User: A glutamate on a helix of my target, a transcriptional regulator from Streptosporangiaceae, is ringed by side chains from a nanobody. How is the interface built?

Target: MAPTIRLRDGVPERLKKLFDCSTDMALAETIGIDQSQWSRVARGVSAPGPAFQAQLLLAVEGKDLDFYTLFEVVKGETERRSA

Starting nanobody: QVQLQESGGGLVQPGGSLRLSCAASGSIFGIIRMGWYRQDPGKGRELVALIFSPGVTNYAGSVKGRFTISRDNAKNTVYLEMSSLKPEDTAVYYCNALVTLPSGRNRLFWGQGTQVTVSS

Folding the sequences together gives this model.
């Protein structure tokens, strides 16, 4: 299996605090990502694509958050952990 | 302390064009992103177009090639040029902006919405 990128556990909750959001919908809107795509990536069902990664990094510009704070490299076999 | 003022909505025939405007005012240190969402009655808001501070844009698939987002940074204003309008574009269009406040916090602000109706 080829390596892939995932959103790190706990990042959605950290971002909600950063942006003063109470719901996943409000967070997705704040970042500017479709709510269903945000949900699938946050639950680990889908890998974040290049546009997802770029939009999130732009939304947190000026904060002490970088690629490795937000994402991790994993093998493509993470289905067991999310199920 | 941050307000967004939308304008330009209205009634238009299929195939017609409209230009929406949205100006941000108040205590703004910087604007990371401005954008447009739209909402049908009884549904959630859906993304239409975004423009980020370096000039990068993103569009919903349903509007690519028909809508153009642009900005005037001197006026903190975003525009949505809508052409080849279809009845399915009928919605309330909301402007928003992800703003860096003088405190350093990033916060999303929304406009009140402007109605776009495409009908003969």
């Amino acid at each position: 299996m080829a390596p892939t990128i995932r959103l790190r556990d706990g990042v959605p909750e950290r971002l909600k605090k950063l942006f003063d959001c109470s719901t996943d919908m409000a967070l997705a809107e704040t970042i500017g990502i479709d709510q269903s795509q945000w949900s699938r990536v946050a639950r680990g069902v889908s890998a974040p694509g290049p546009a997802f990664q770029a939009q999130l990094l732009l939304a947190v510009e000026g904060k002490d958050l970088d690629f490795y704070t937000l994402f991790e490299v994993v093998k493509g076999e993470t289905e067991r952990r999310s199920a | 302390q941050v307000q967004l003022q939308e304008s330009g909505g209205g009634l238009v025939q299929p195939g017609g064009s409209l230009r929406l405007s949205c100006a941000a005012s108040g205590s703004i240190f910087g604007i990371i992103r401005m954008g447009w969402y739209r909402q049908d009655p009884g549904k959630g808001r859906e993304l239409v177009a975004l423009i980020f501070s370096p000039g990068v844009t993103n569009y919903a698939g349903s509007v690519k090639g028909r809508f153009t987002i642009s900005r005037d940074n001197a006026k903190n204003t975003v525009y949505l040029e809508m052409s080849s309008l279809k009845p399915e574009d009928t919605a309330v269009y909301y402007c928003n902006a992800l703003v860096t406040l003088p405190s350093g916090r990033n916060r999303l602000f929304w406009g009140q919405g402007t109605q776009v109706t495409v009908s003969s």

Advisor: That glutamate is the target's E29. It forms a salt bridge with the nanobody's R45, accepts a backbone hydrogen bond from Y37, and lies against L108 and W110. The nanobody's R33 hydrogen-bonds to the target backbone at E29, T30 and I31. Nearby, CDR2 covers the target's G32, Q55 and L58, while CDR3 reaches F19, D20, A59 and K63.

All structures and binding effects here come from computation, not measurement. Nanobody residues are numbered sequentially along the chain.

User: The first trial is R33→M, in the nanobody's CDR1. What happens?

Advisor: Predicted affinity decreases sharply, and the complex cannot be modelled reliably. Methionine is long and flexible like arginine, but it has no guanidinium group to donate hydrogen bonds to the backbone of the target's E29, T30 and I31.

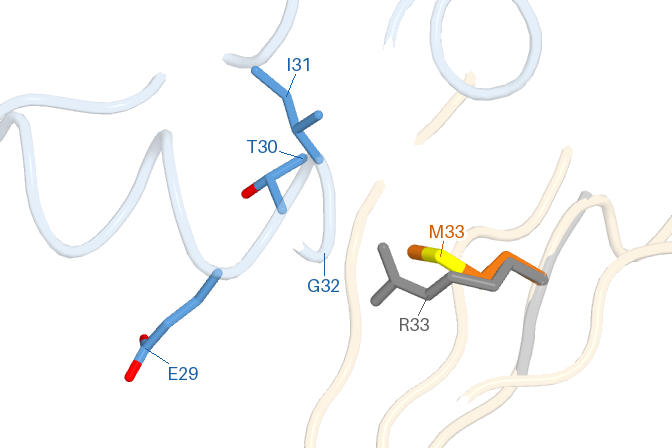
R33→M overlaid on the earlier pose near target E29 to G32, with the old side chain gray, the new one orange and target residues blue. Dashes in these pictures mark polar contacts in a single prediction; a bond that most other predictions lack is treated as absent in the text.

User: What about L108→N, in CDR3?

Advisor: Predicted binding is much weaker, with no dependable placement of the nanobody. Leucine rests against the target's E29 and T30, and a polar amide is probably a poor match for the carbon atoms of those side chains.

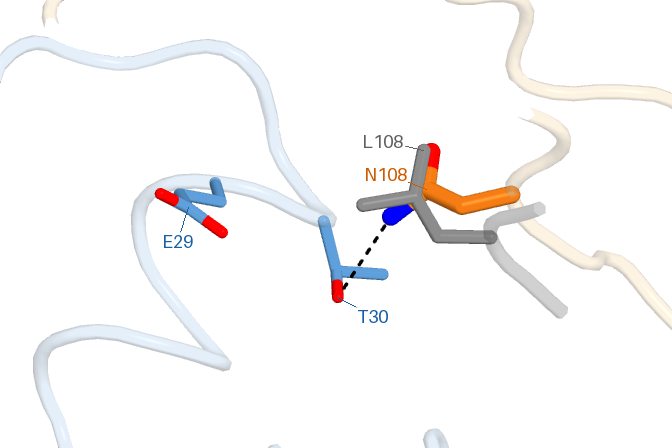
L108→N beside target E29 and T30.

User: And R33→L?

Advisor: It is strongly disfavored by the calculation, and the binding geometry is again uncertain. Like methionine, leucine cannot replace arginine's hydrogen bonds to the target backbone, which suggests that hydrophobic bulk is not enough here.

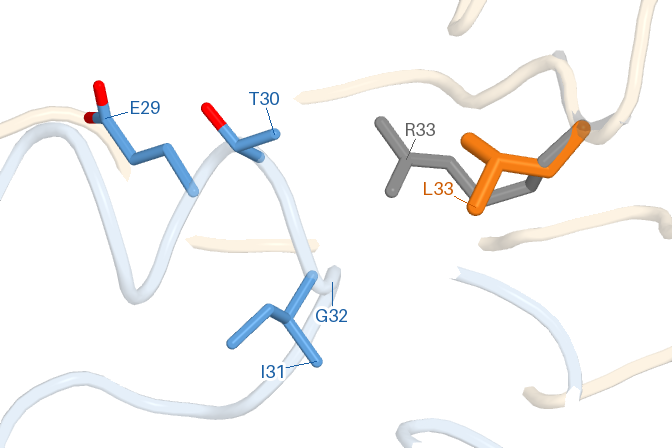
R33→L overlaid on the earlier pose near target E29 to G32.

User: How do F52→M and S53→Y fare together in CDR2?

Advisor: The pair is predicted to diminish binding greatly, and no credible complex emerges. F52 lays its ring against the target's Q55 and L58, while S53 only grazes E61. Losing the ring or crowding its neighbor could each be responsible.

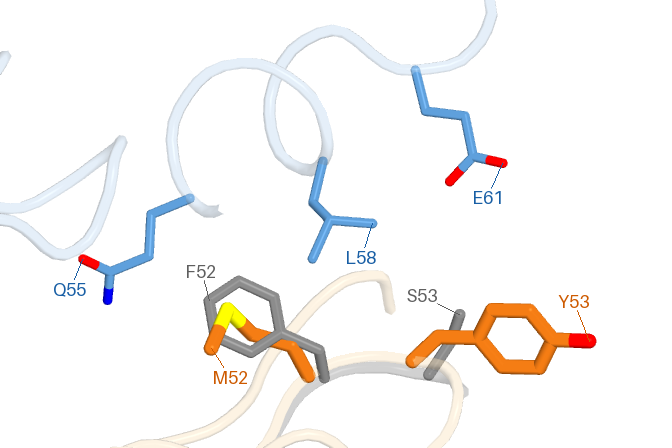
F52→M and S53→Y with target Q55, L58 and E61.

User: What does G104→V do in CDR3?

Advisor: Predicted affinity decreases, and the pose becomes doubtful. G104 hydrogen-bonds to the target's K63 through its backbone. Valine has those backbone atoms too, but its branched side chain may prevent the loop from bending the same way.

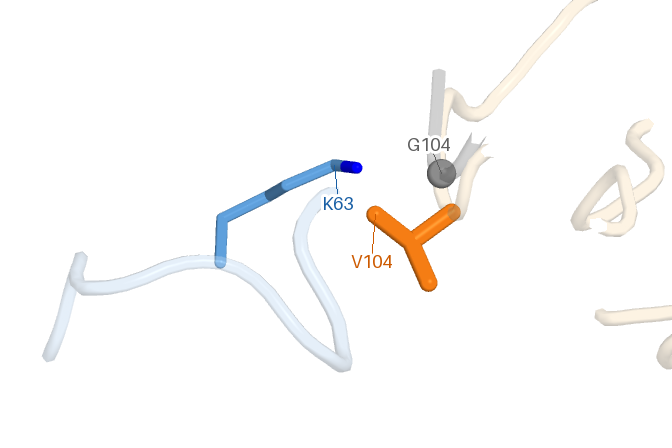
G104→V near target K63.

User: Two residues along, what about N106→H?

Advisor: Predicted binding is stronger. Asparagine touches the target's F19 and K63. Histidine keeps both, extends to V60 and E61, and hydrogen-bonds to the backbone of A59 and E61. A flat ring with polar nitrogens seems to suit this mixed surface. Elsewhere, the nanobody's I32 meets target L58, while its L98 leaves F19. This becomes the best design so far.

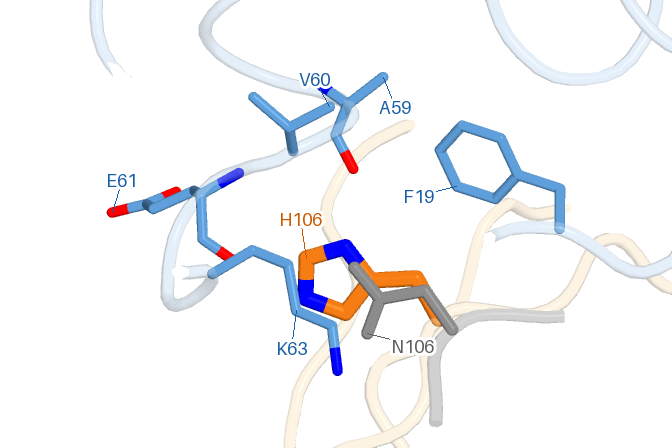
N106→H among target F19, A59, V60, E61 and K63.

User: From there, how does H106→Y compare?

Advisor: Predicted affinity decreases, so histidine stays. Tyrosine gains side-chain and backbone contact with the target's L18 and keeps the hydrogen bond to E61, but loses the one to A59. Other contacts shift both ways: L98 regains target F19, for example, while R33 releases target I31 and F52 leaves Q55. The larger ring may gain local contact at the expense of the wider fit.

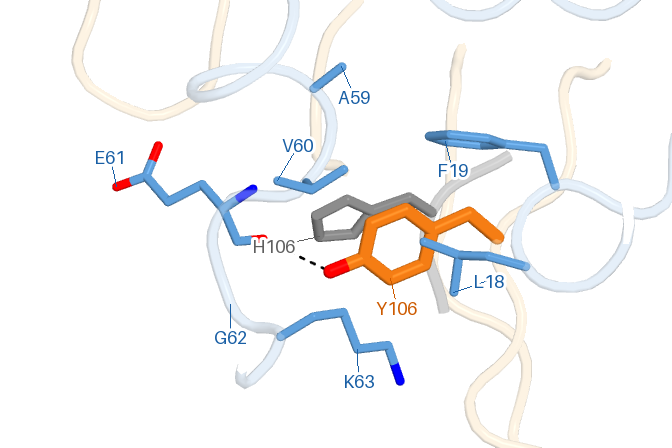
H106→Y with target L18, F19, A59 to G62, and K63.

User: What if F52→W is combined with H106→P?

Advisor: The combination is favored by the calculation and becomes the best design so far. Tryptophan offers a broader ring to the same target residues, Q55 and L58. Proline gives up histidine's hydrogen bonds but nestles against the target's L18, F19 and K63, and may stiffen the loop.

The nanobody's L98 returns to F19, P54 replaces I32 against L58, and T100 replaces G104 in bonding to K63, while N58 loses its bond to Q55. Neither substitution can be credited alone.

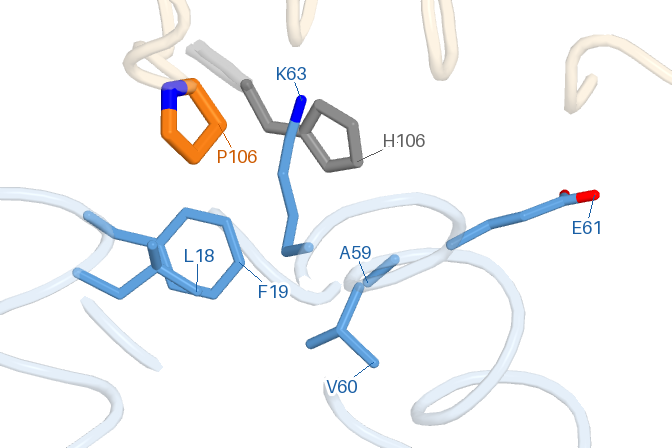
H106→P with target L18, F19, A59, V60, E61 and K63.

User: On that design, what comes of R33→V with L108→R?

Advisor: Predicted binding is far weaker, and the model finds no convincing arrangement. Valine cannot make the bond that R33 forms here with the target's T30 backbone. Arginine at 108 might seem a partner for E29, but it replaces a nonpolar contact with E29 and T30. Either change could do the damage.

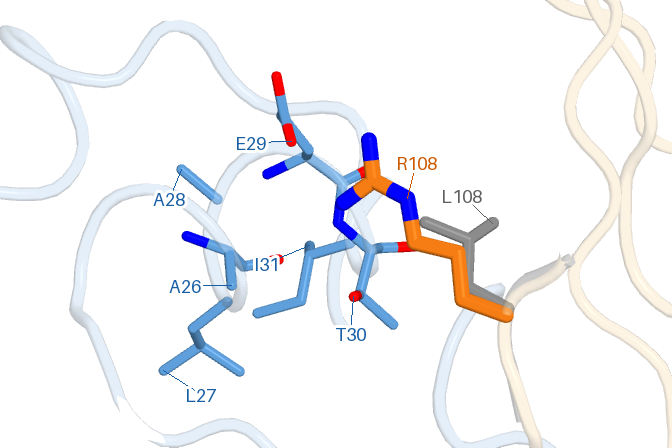
L108→R overlaid on the earlier pose beside target A26 to I31.

User: And S53→N with L98→N?

Advisor: Predicted affinity decreases steeply, with no trustworthy pose. S53 only brushes the target's E61, whereas L98 in CDR3 sits against the hydrophobic F19 and A59. A polar amide on that patch is the likelier culprit, though the trial cannot separate the two.

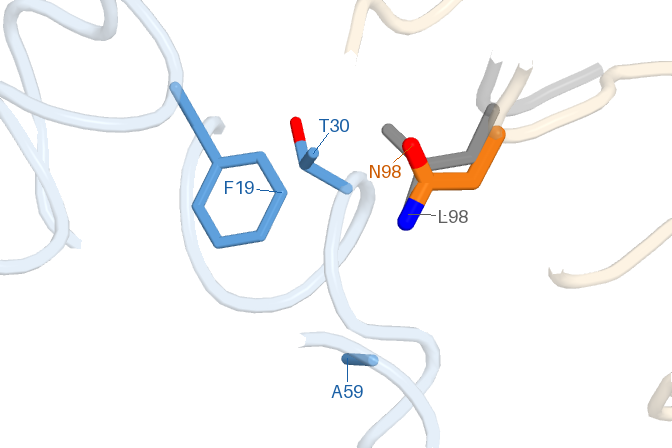
L98→N near target F19, T30 and A59.

User: How about L50→M and N58→Y, both in CDR2?

Advisor: Predicted binding is essentially unchanged, and the pair is not carried forward. Methionine covers the target's G32 as leucine does, while tyrosine trades a glancing contact with Q55 for no lasting one. G104 takes back the K63 bond from T100, and Y37 and P54 lose their links to target E29 and L58, respectively.

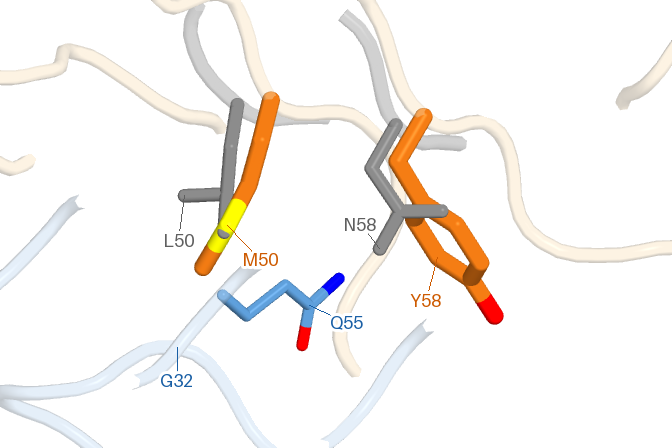
L50→M and N58→Y with target G32 and Q55.

User: Suppose N58→Y is paired with R105→K in CDR3.

Advisor: This pair is predicted to boost binding, and both substitutions join the best design so far. The contacts do not explain why. Y58 skims the target's Q55 much as asparagine does, and neither arginine nor lysine at 105 holds a persistent contact in these designs. G104 again replaces T100 at target K63, and P54 leaves L58.

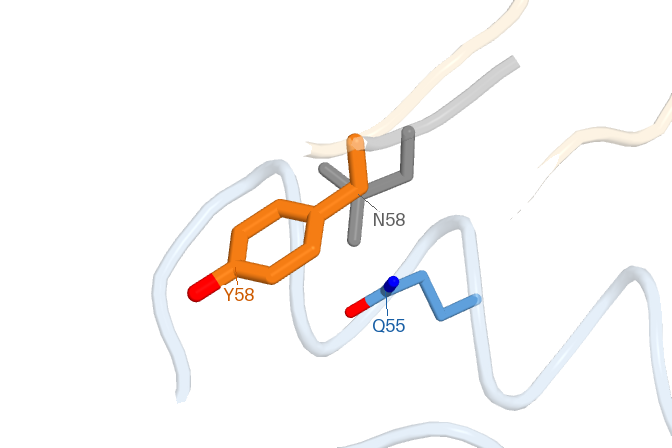
N58→Y near target Q55.

User: What does L98→K do?

Advisor: It is heavily disfavored by the calculation. Leucine's contacts with the target's F19 and A59 give way to a lysine hydrogen bond with the E61 backbone, in a different pose. The cost of burying a charge on a hydrophobic patch could explain the move.

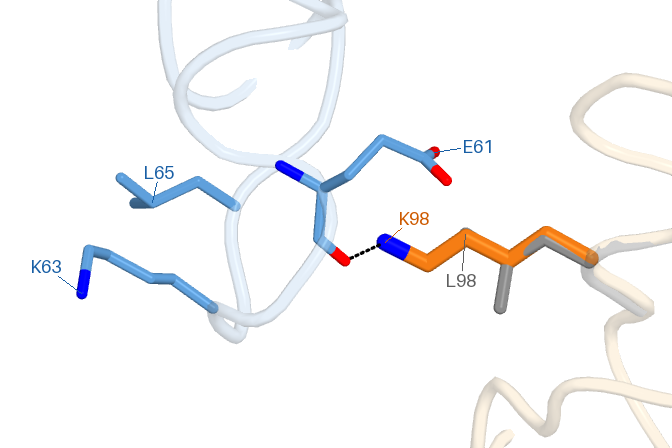
L98→K with target E61, K63 and L65, the old nanobody overlaid on the new pose.

User: And P54→A together with P106→H?

Advisor: Predicted affinity decreases. Position 54 has no stable target contact either way. Histidine keeps the target's F19 and K63 and bonds to the A59 backbone, but loses proline's contact with L18. The nanobody's Y37 also loses its bond to E29, and L98 leaves F19. Either substitution may contribute.

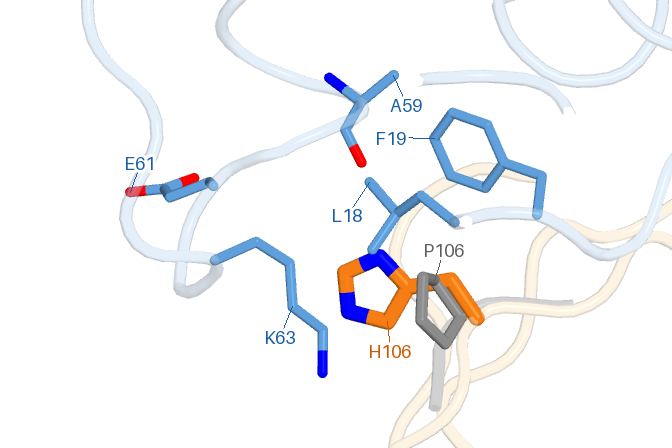
P106→H with target L18, F19, A59, E61 and K63.

User: What about I32→V in CDR1 with L108→A?

Advisor: Together they are predicted to diminish binding severely. Valine, like isoleucine, only just reaches the target's L58 and A59. Alanine still touches T30 but no longer E29, and R33 loses its bond to target I31. This suggests that position 108 needs size as well as nonpolar character, although I32→V may share the blame.

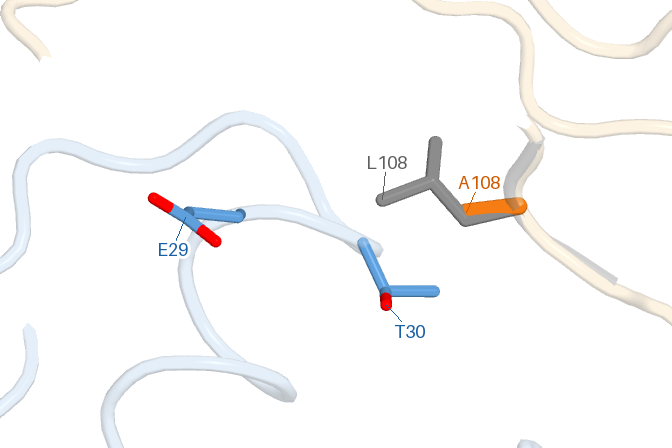
L108→A beside target E29 and T30.

User: How does P54→A fare alone?

Advisor: Predicted binding is weaker. Neither residue stays in contact with the target, so the explanation may lie in proline holding CDR2 in shape. This also means that the earlier decline with P54→A and P106→H cannot simply be pinned on histidine.

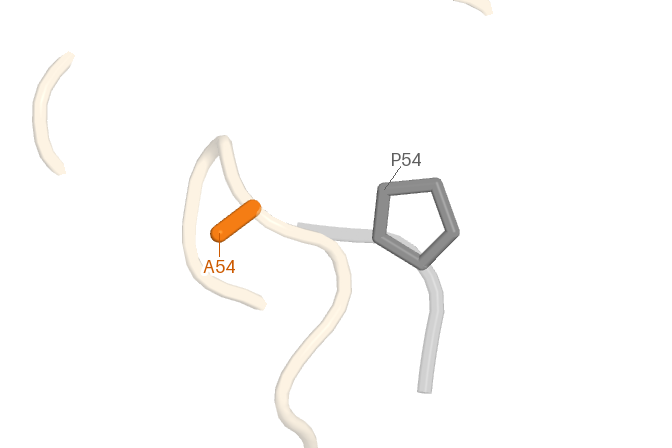
P54→A with the old nanobody overlaid on the new pose and no target residue close enough to show.

User: What happens with R107→W and L108→K in CDR3?

Advisor: Predicted affinity decreases dramatically, and the nanobody binds in another pose. In the best design so far, R107 hydrogen-bonds to the target's L18 backbone and lies along F19 and D20, whereas tryptophan finds no lasting contact. Lysine abandons E29 and T30 for a salt bridge with E61, which apparently does not offset the combined losses.

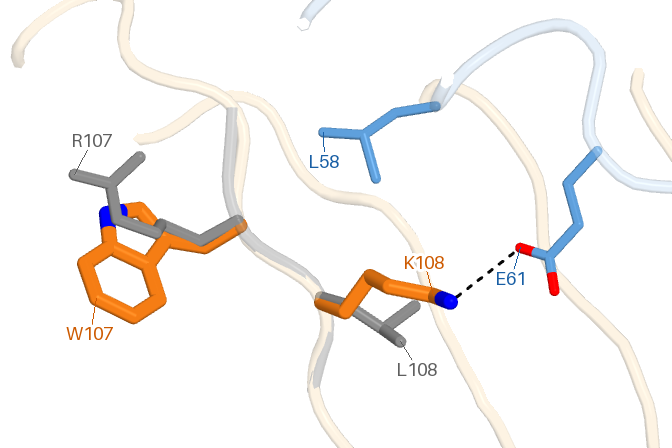
R107→W and L108→K with target L58 and E61, the old nanobody overlaid on the new pose.

User: And W52→F with P106→Y?

Advisor: Predicted binding is much weaker. Phenylalanine keeps the target's L58 but loses Q55. Tyrosine keeps F19 and K63, adds V60 and a bond to the E61 backbone, and loses L18. Although the nanobody's V56 and Y58 gain contacts, R107 leaves L18 and F19, and L98 leaves A59. Tyrosine may again be unsettling other contacts, but its effect is not isolated here.

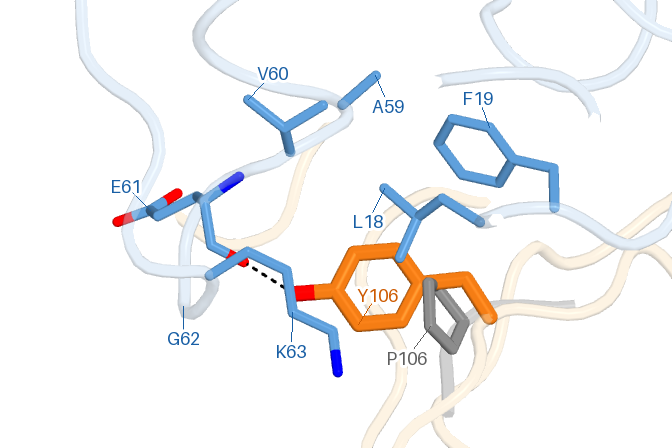
P106→Y with target L18, F19, A59 to G62, and K63.

User: What is the result of R33→G with R107→F?

Advisor: The pair is strongly disfavored by the calculation, leaving the complex poorly defined. Neither replacement has a side chain that can hydrogen-bond, so both arginines' links to the target backbone, at E29 to I31 and at L18, are unavailable.

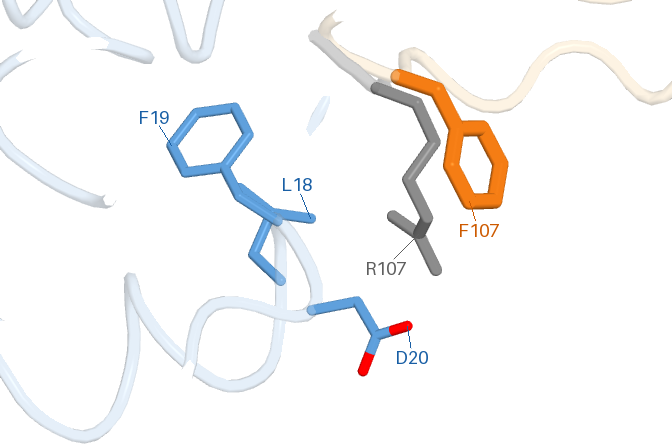
R107→F overlaid on the earlier pose near target L18, F19 and D20.

User: Which design is best overall?

Advisor: The one carrying F52→W, N58→Y, R105→K and N106→P. Its predicted binding is far stronger than that of the starting nanobody, and its interface is modelled with confidence.

Final nanobody: QVQLQESGGGLVQPGGSLRLSCAASGSIFGIIRMGWYRQDPGKGRELVALIWSPGVTYYAGSVKGRFTISRDNAKNTVYLEMSSLKPEDTAVYYCNALVTLPSGKPRLFWGQGTQVTVSS

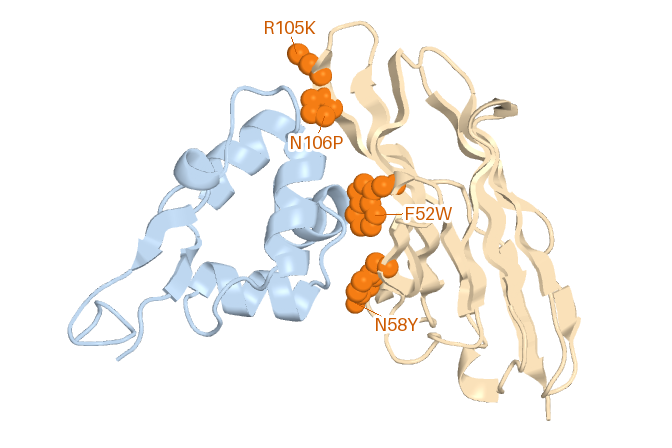
The final complex, with the target pale blue, the nanobody pale orange and the side chains that differ from the start as orange spheres.

User: So what does this target want from a binder?

Advisor: The predictions favor arginine at 33, donating hydrogen bonds to the target backbone from E29 to I31, and leucine at 108 against E29 and T30. The nanobody's Y37, R45 and W110 complete the surround of E29, though none is varied here.

They also favor hydrophobic cover: L98 on the target's F19 and A59, an aromatic ring at 52 on Q55 and L58, and L50, or possibly methionine, over G32. Proline at 106, introduced together with W52, fits against L18, F19 and K63, with R107 bonding to the L18 backbone beside it. P54 and G104 are worth keeping, probably for loop shape, while the roles of Y58 and K105 remain unexplained.

The calculations argue against nonpolar residues at 33, polar or charged ones at 98 and 108, and tyrosine at 106. A new hydrogen bond or salt bridge does not improve predicted binding in the designs where it comes with a changed pose.